# Side-chain swaps in an antibody Fv against a UPF0033 domain protein

The target was a UPF0033 domain-containing protein from Synechococcus.

Target sequence: MDNTIGLDLRGVPCPLNAIRCQLALEKLAVGEGLRVKLDCGEPLESVVNQFLAAGQQVDVEASSAQEATVLITRLSP

Starting Fv, with heavy (HC) and light (LC) chains each numbered sequentially: VH: EVQLVQSGAEVKKPGSSVKVSCKASGGTSDVYSISWVRQAPGQGLEWMGVILPNVELKNYAQKFQGRVTITADESTSTAYMELSSLRSEDTAVYYCARSANKKLQNIRMDYWGQGTLVTVSS VL: NFMLTQPHSVSESPGKTVTISCTRSSGGIGRVGVQWYQQRPGSAPTTVIYDDNKRPSGVPDRFSGSIDSSSNSASLTISGLKTEDEADYYCQSSETSPMYAVFGGGTKLTVL

Predicted structure:
Amino acid sequence: MDNTIGLDLRGVPCPLNAIRCQLALEKLAVGEGLRVKLDCGEPLESVVNQFLAAGQQVDVEASSAQEATVLITRLSP
Amino acid sequence: EVQLVQSGAEVKKPGSSVKVSCKASGGTSDVYSISWVRQAPGQGLEWMGVILPNVELKNYAQKFQGRVTITADESTSTAYMELSSLRSEDTAVYYCARSANKKLQNIRMDYWGQGTLVTVSS
Amino acid sequence: NFMLTQPHSVSESPGKTVTISCTRSSGGIGRVGVQWYQQRPGSAPTTVIYDDNKRPSGVPDRFSGSIDSSSNSASLTISGLKTEDEADYYCQSSETSPMYAVFGGGTKLTVL
């Protein structure tokens, strides 16, 4: 079963947006995903860089000039 | 199918800057990446950086950090690479390359522009 | 950062099979995906293999790619060699933290 939870963090400033992503991801098993809506700019760059550095899979699923939807798939415990 | 057309060859003096354009046709406005790659005469391929234009995510190779700027204009489907403080070692053919791969871990280069020769001489 | 090492040159006769290796210095070769590019003299590179072993539309099936985890290497294999296959071949892979791509040094294929 593919298990993906959603999180809307538009309007949430750094570093709270990244903290909330991390807490949400910690509840997931390997192979499960977190789908996050983020403002573009620093919020998006910060979250993307953090989870790529942690060895997770990061896909940009949708984007516009103002916001993006990112799927973070847990690959490491 | 995507086609990438780059701006024409340039001759520059040391210390100046160059800005190369890369116009896409046949692509969508969905998520995609553009990489810039250069090749000095007789040498191999060297990755310079990447941009995802829709979200303005970008990263540069450390060697070029501080001298390269990669930008995009979505209204014209055109990406740009600007290299400043040019020196003779920057003489090369500069390529753009595009991918619709959404996985940020894997920088693919599915379609290539024709290349732009930049010659830096006094 | 990691390096990708290729032989400087390889040669083989028309109709035969050649294999070009690509060895990664650190981190696993197959973890992210390996691409292979062909570059004929005076031309832009074109992709012949992506994601280890997949061919773009229009690339003949005599081109194949593989991964060998035990030697931490990728290989491009070209069977039924034709004179038009004479070109430079580059392997390429990526890493995270930060995002970057690395090319191998390139291999000149001569078909004699």
């Amino acid at each position: 079963m593919d298990n993906t939870i959603g999180l809307d963090l538009r309007g949430v400033p750094c570093p709270l947006n990244a903290i909330r992503c991390q807490l949400a991801l910690e509840k997931l098993a390997v192979g499960e995903g977190l789908r996050v809506k983020l403002d573009c700019g620093e919020p998006l760059e910060s979250v993307v860089n953090q989870f790529l550095a942690a060895g997770q899979q990061v896909d940009v699923e949708a984007s516009s000039a103002q916001e993006a939807t990112v799927l973070i798939t847990r690959l490491s415990p | 199918e995507v086609q990438l057309v780059q701006s024409g060859a340039e001759v520059k003096k040391p210390g100046s800057s160059v800005k190369v354009s890369c116009k896409a046709s046949g692509g969508t406005s969905d998520v995609y990446s553009i990489s810039w790659v250069r090749q000095a005469p007789g040498q191999g391929l060297e990755w310079m950086g990447v941009i995802l234009p829709n979200v303005e995510l970008k990263n540069y190779a450390q060697k070029f950090q501080g001298r390269v700027t990669i930008t995009a204009d979505e209204s014209t489907s055109t990406a740009y690479m600007e290299l400043s403080s040019l020196r003779s070692e920057d003489t090369a053919v500069y390529y753009c390359a595009r991918s619709a791969n959404k996985k940020l871990q894997n920088i693919r280069m599915d379609y290539w522009g024709q290349g732009t020769l930049v010659t830096v001489s006094s | 950062n990691f390096m990708l090492t290729q032989p400087h040159s390889v040669s083989e006769s028309p109709g035969k099979t050649v294999t070009i290796s690509c060895t990664r210095s650190s981190g696993g070769i197959g973890r992210v995906g390996v691409q292979w590019y062909q570059q004929r003299p005076g031309s832009a590179p074109t992709t012949v293999i992506y994601d280890d072993n997949k061919r773009p539309s229009g690339v003949p099936d005599r081109f194949s790619g593989s991964i060998d985890s035990s030697s931490n290497s990728a290989s491009l294999t070209i069977s039924g060699l034709k004179t038009e296959d004479e070109a430079d071949y580059y392997c390429q892979s990526s890493e995270t933290s930060p995002m970057y791509a690395v090319f191998g040094g390139g291999t000149k294929l001569t078909v004699l």

All structures and binding effects described here were computed, and none was measured.

1. Swapping D to N at HC position 30, in CDR-H1, was disfavored by the calculation. The aspartate had no stable contact with the target, and the variant could not be placed reliably, so the contacts offered no explanation.

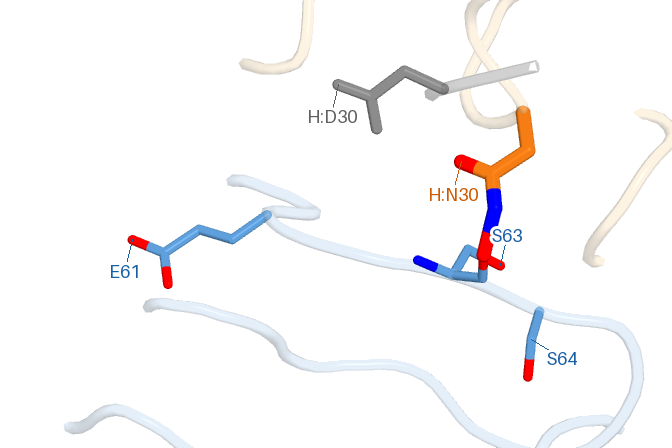
D to N at HC position 30, with the old side chain gray, the new one orange and target E61, S63 and S64 blue. In every panel, a dashed line is a polar contact in that particular model; the description keeps to bonds found in a majority of the models.

2. Two swaps together, V to D at HC position 55 and K to H at HC position 103, were disfavored. HC V55 in CDR-H2 had rested against target C40, L44 and S63, while HC K103 in CDR-H3 only grazed the target's Q57–D59 strand. No dependable pose emerged. A charge beside nonpolar residues may have been costly, but neither swap was isolated.

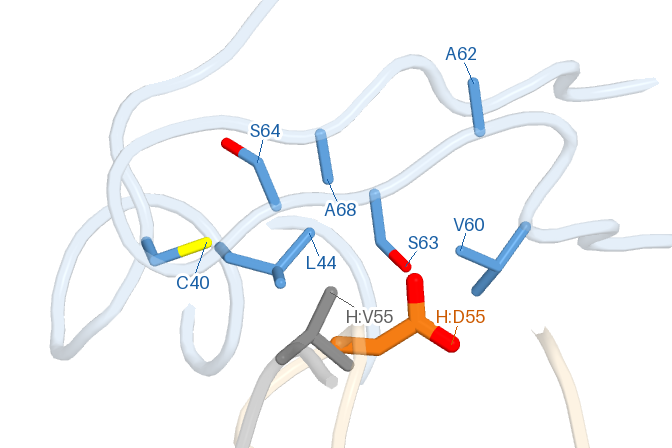
V to D at HC position 55, overlaid on the parent pose near target C40, L44 and S63.

3. Changing Q to L at HC position 105 was disfavored. This CDR-H3 glutamine had lain against target L52 and Q57 and hydrogen-bonded to the backbone of Q56. A leucine side chain cannot make that bond, which may explain why the variant found no convincing placement.

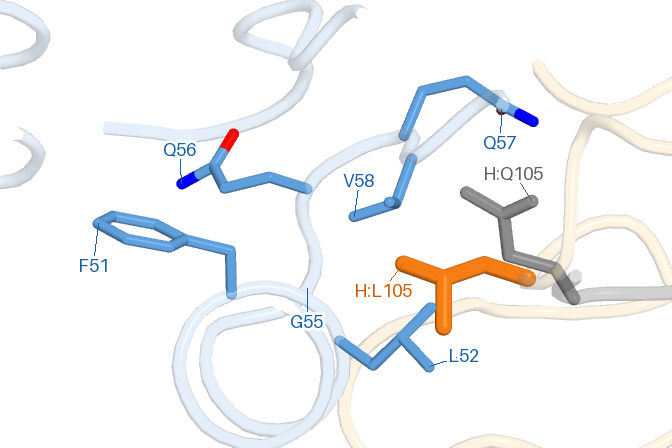
Q to L at HC position 105, beside target L52, Q56 and Q57.

4. With D to N at LC position 52, in CDR-L2, the calculation disfavored the variant. Its pose was uncertain, and the aspartate had no persistent target contact whose loss could account for this.

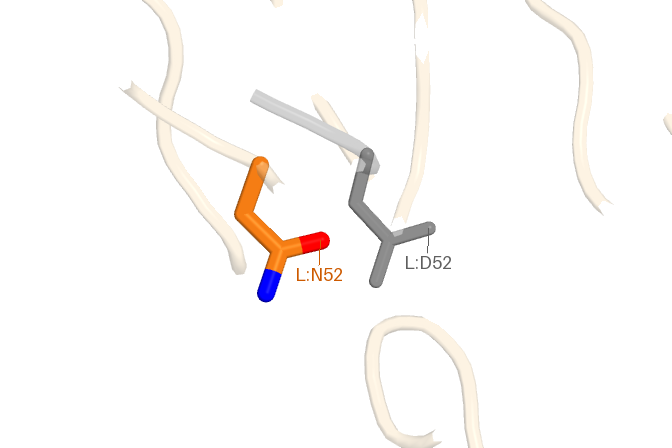
D to N at LC position 52, with no target residue close enough to draw.

5. The swap of V to A at HC position 55 was disfavored. Alanine kept the site nonpolar but removed two methyl groups, probably leaving too little bulk against target C40, L44 and S63. The modelled complex was too uncertain to confirm this.

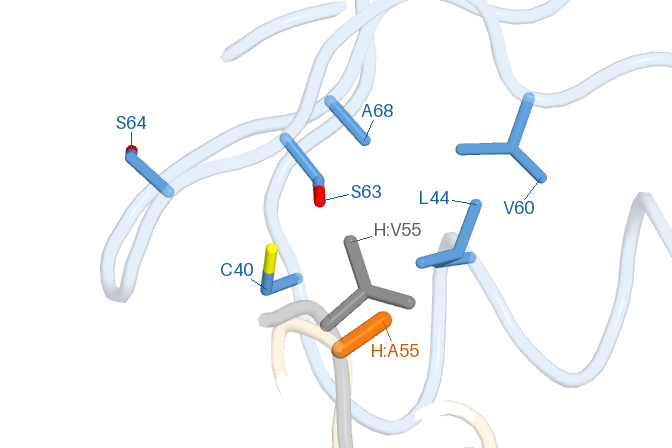
V to A at HC position 55, near target C40, L44 and S63.

6. In CDR-L3, T to L at LC position 96 was disfavored. The threonine had touched target L52 and hydrogen-bonded to its backbone. Leucine is larger and lacks the hydroxyl, and either difference might have left the variant without a clear pose.

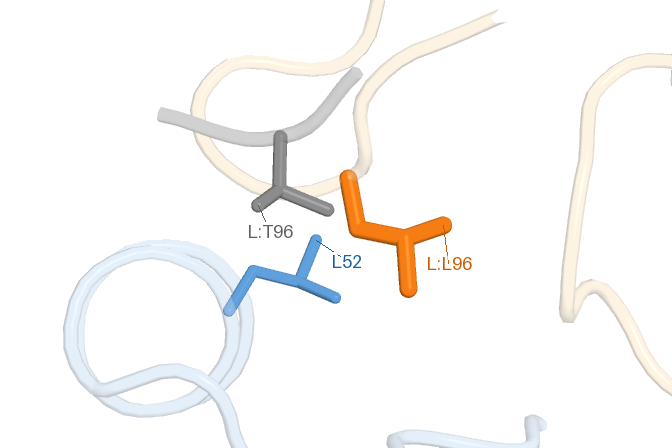
T to L at LC position 96, overlaid on the parent pose beside target L52.

7. Pairing N to R at HC position 54 with L to D at HC position 104 was disfavored. HC N54 had hydrogen-bonded to target S63, and HC L104 had nestled among target V48, L52, V58 and V60. The variant had no reliable placement. Burying a carboxylate in that hydrophobic patch would be expensive, though the arginine could also have contributed.

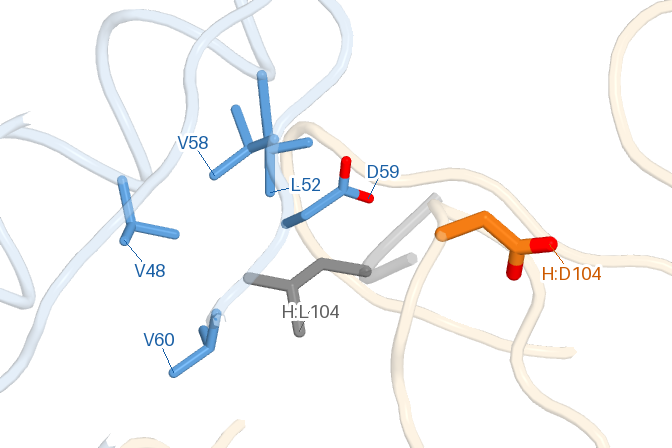
L to D at HC position 104, overlaid on the parent pose among target V48, L52, V58 and V60.

8. A variant carrying V to A at HC position 55 and K to R at HC position 102 was disfavored. HC K102 had shared a backbone hydrogen bond with target V60, which arginine could in principle keep, but the new pose was unresolved. Since the alanine had already been disfavored alone, little could be concluded about the arginine.

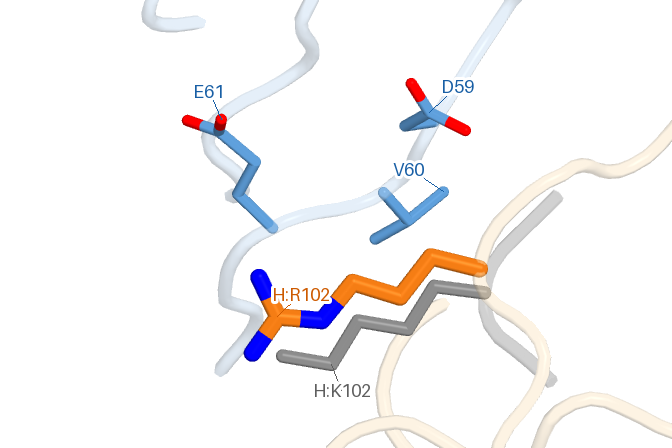
K to R at HC position 102, alongside target D59, V60 and E61.

9. Swapping L to I at HC position 104 was disfavored by the calculation. Besides filling the hydrophobic patch, the leucine had paired its backbone with that of target V58. Isoleucine is the same size but branches closer to the backbone, and it gave no trustworthy pose, suggesting that shape mattered as well as hydrophobicity.

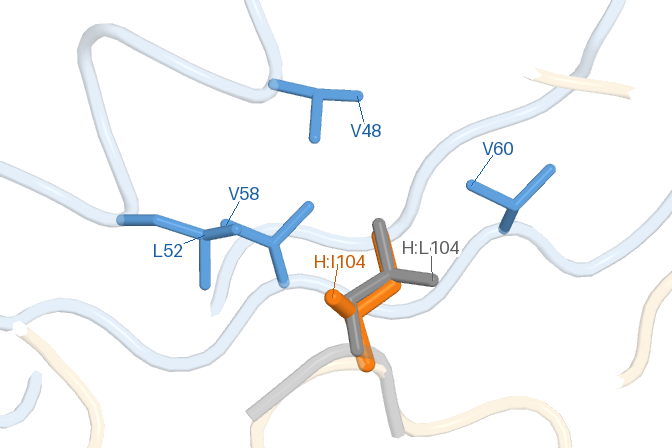
L to I at HC position 104, among target V48, L52, V58 and V60.

10. The change of K to V at HC position 102 was disfavored, leaving the starting design as the parent sequence. The lysine's bond to target V60 ran through the backbone, and the variant could not be positioned with confidence, so the contacts did not reveal why the side chain mattered.

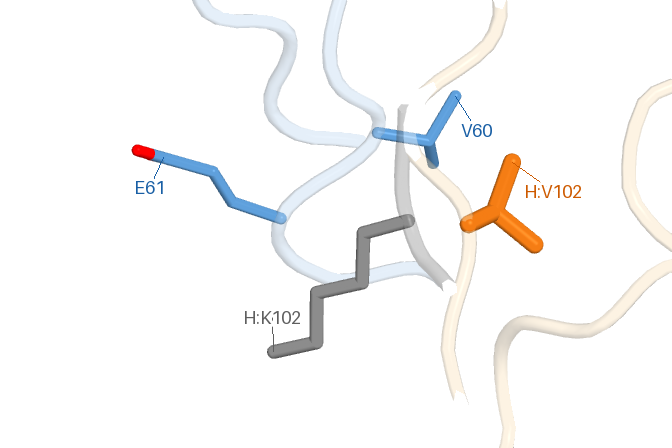
K to V at HC position 102, next to target V60 and E61.

11. Two CDR-H2 swaps, E to G at HC position 56 and L to Y at HC position 57, were strongly favored, and the variant became the parent sequence. HC E56 had made no lasting contact, while the glycine brushed target N49. HC L57 had sat against target L44, E45 and V48, whereas the tyrosine met L52 and A53 in a shifted pose. HC V31 gained target L44, HC N54 gained target E45, HC V55 moved from target L44 to V48, and LC T96 drew back from target L52. Glycine's flexibility may have helped the broad aromatic ring settle on the helix, but the credit belonged to the pair.

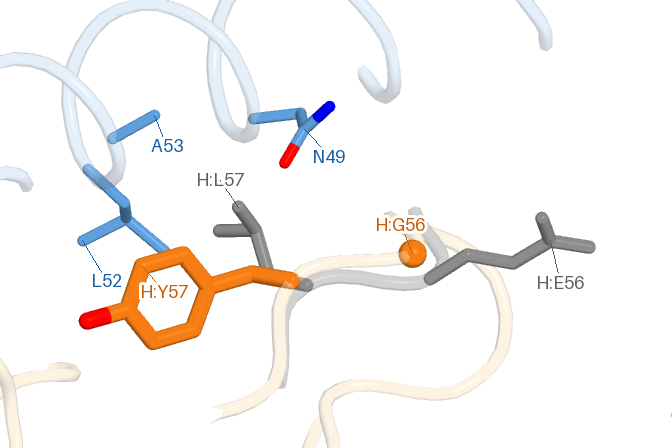
E to G at HC position 56 and L to Y at HC position 57, near target N49, L52 and A53, with the earlier binder overlaid on the variant's pose.

12. For V to N at HC position 55, the calculation strongly disfavored the variant. The valine had been lying against target V48 and N49, and asparagine yielded no credible pose. Together with the alanine and aspartate variants, this pointed to a need for nonpolar bulk.

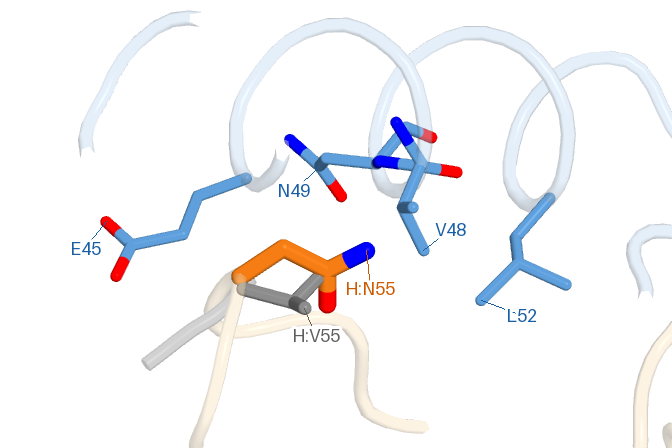
V to N at HC position 55, overlaid on the parent pose near target V48 and N49.

13. The single swap of K to R at HC position 103 was favored and carried forward. Where lysine had only skimmed target V58 and D59, arginine pressed against Q57 and D59 and formed a salt bridge with D59. Both residues are positive, so the gain probably came from the reach and flat shape of the guanidinium group. HC K102 also gained contact with target E61, while HC V31, N54 and V55 lost their packing against target L44, E45 and N49, respectively.

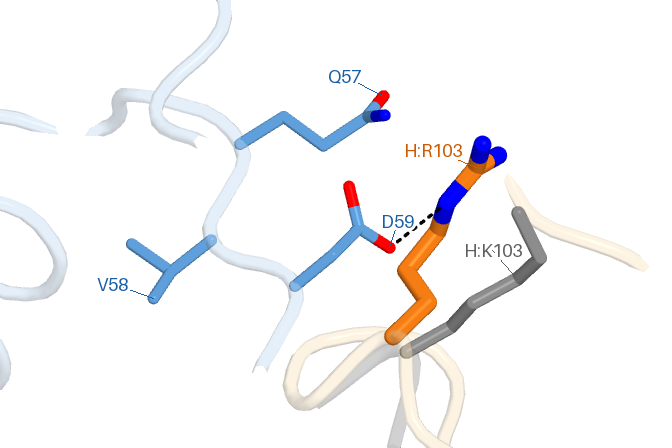
K to R at HC position 103, beside target Q57, V58 and D59.

14. Changing T to S at LC position 96 was disfavored. Both residues made only glancing contact with target L52, so the interface did not explain the cost of removing one methyl group.

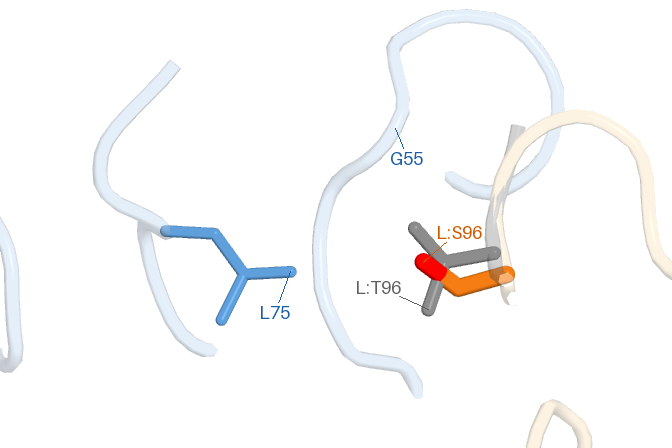
T to S at LC position 96, with target G55 and L75.

15. Combining Y to L at HC position 57 with M to F at HC position 109 was strongly disfavored. The tyrosine had leaned on target L52, whereas the leucine met N49. HC V55 lost a backbone hydrogen bond to target N49, and HC L104 lost its packing against target V58. This fitted a preference for tyrosine, although HC position 109, without steady target contact in either form, might have reshaped CDR-H3.

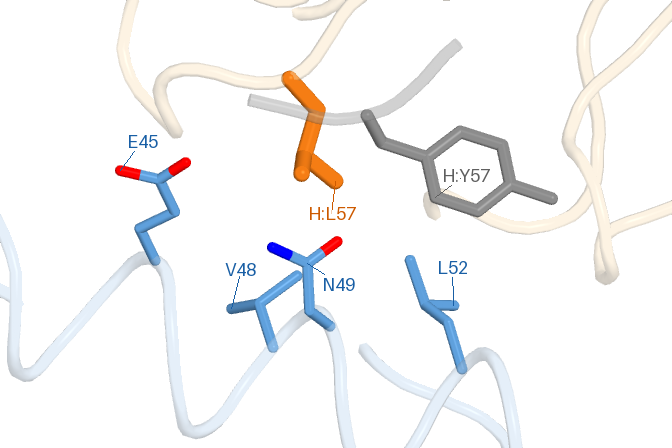
Y to L at HC position 57, near target E45, V48, N49 and L52.

16. In CDR-L3, P to T at LC position 98 was favored by the calculation and joined the parent sequence. Proline had no consistent target contact, and threonine only just reached target L52, but the pose shifted. HC D30 gained a hydrogen bond to the target S63 backbone, HC V31 met target A62, and HC Y57 moved from target L52 to E45. HC V55 gave up its contacts with target V48 and N49. The benefit was probably indirect, perhaps from freeing a loop that proline had constrained.

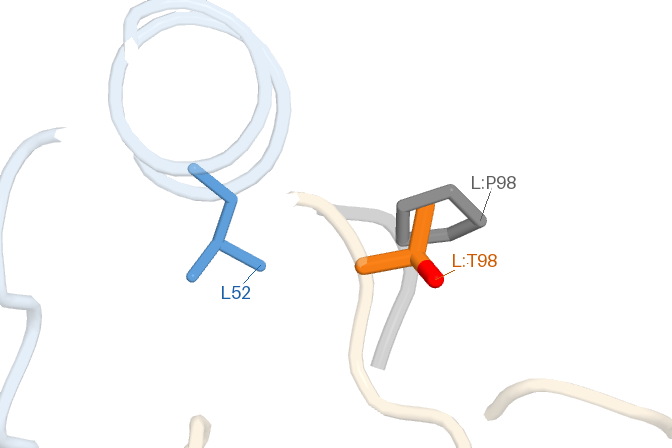
P to T at LC position 98, near target L52, with the earlier binder overlaid on the variant's pose.

17. Together, R to Y at HC position 103 and L to M at HC position 104 were strongly disfavored. The arginine had hydrogen-bonded to target Q57 and paired with D59, and the leucine had fitted against target V48, V58 and V60. No reliable complex was predicted. Either the lost charge or the more flexible methionine could have been responsible.

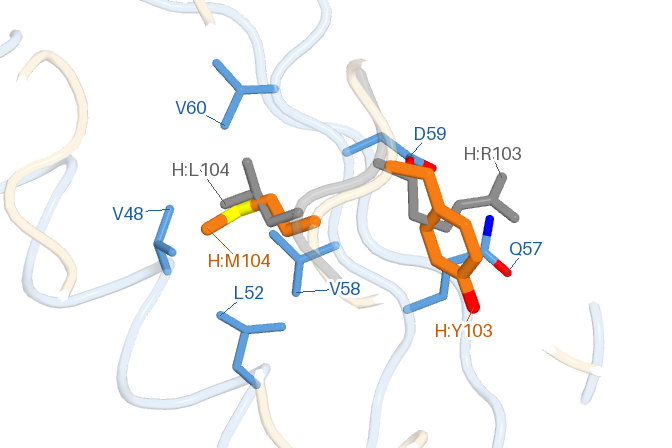
R to Y at HC position 103 and L to M at HC position 104, with target V48, Q57, V58, D59 and V60.

18. When Y to R at HC position 57 came with R to H at HC position 103, the calculation strongly disfavored the result. The tyrosine had covered target E45, V48 and N49 and hydrogen-bonded to N49. Arginine plausibly replaced that ring poorly, and the short, mostly neutral histidine was unlikely to keep the salt bridge to target D59. With two swaps and no settled pose, the blame could not be divided.

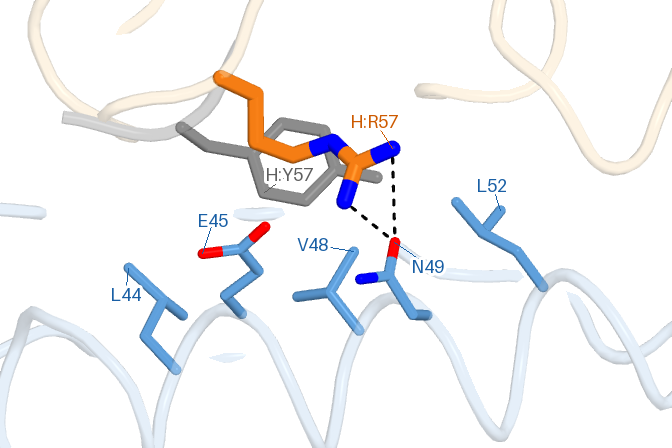
Y to R at HC position 57, near target E45, V48 and N49.

The best design was variant 16, which carried HC G56, HC Y57, HC R103 and LC T98. It was strongly favored over the start, and its interface was predicted with confidence.

Its sequence: VH: EVQLVQSGAEVKKPGSSVKVSCKASGGTSDVYSISWVRQAPGQGLEWMGVILPNVGYKNYAQKFQGRVTITADESTSTAYMELSSLRSEDTAVYYCARSANKRLQNIRMDYWGQGTLVTVSS VL: NFMLTQPHSVSESPGKTVTISCTRSSGGIGRVGVQWYQQRPGSAPTTVIYDDNKRPSGVPDRFSGSIDSSSNSASLTISGLKTEDEADYYCQSSETSTMYAVFGGGTKLTVL

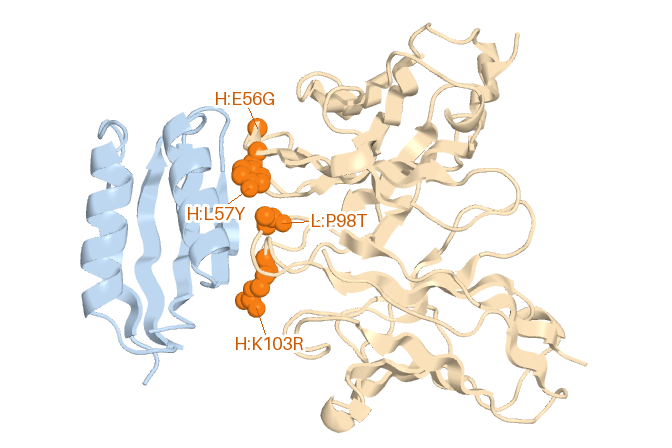
The whole final complex, with the target pale blue, the binder pale orange and side chains that differ from the start as orange spheres.

Against this target, the predictions favored a CDR-H3 running along the Q57–E61 strand, with the backbones of HC K102 and L104 bonded to target V60 and V58. They preferred lysine over valine at HC 102, arginine at HC 103 to reach target D59, leucine at HC 104 for the hydrophobic patch, and glutamine at HC 105 to bond to the target backbone at Q56 and V58.

On the target helix, they favored nonpolar valine at HC 55 against L44, and tyrosine at HC 57, tested only alongside HC G56, across E45, V48 and N49. At the edge, polar HC D30 and N54 bonded to the target S63 backbone, and HC V31 covered target V60 and A62. Threonine was preferred at LC 96 and 98 despite little direct contact. The predictions argued against small or polar residues at HC 55, reshaping or charging HC 104, and giving up the polar groups at HC 103 and 105.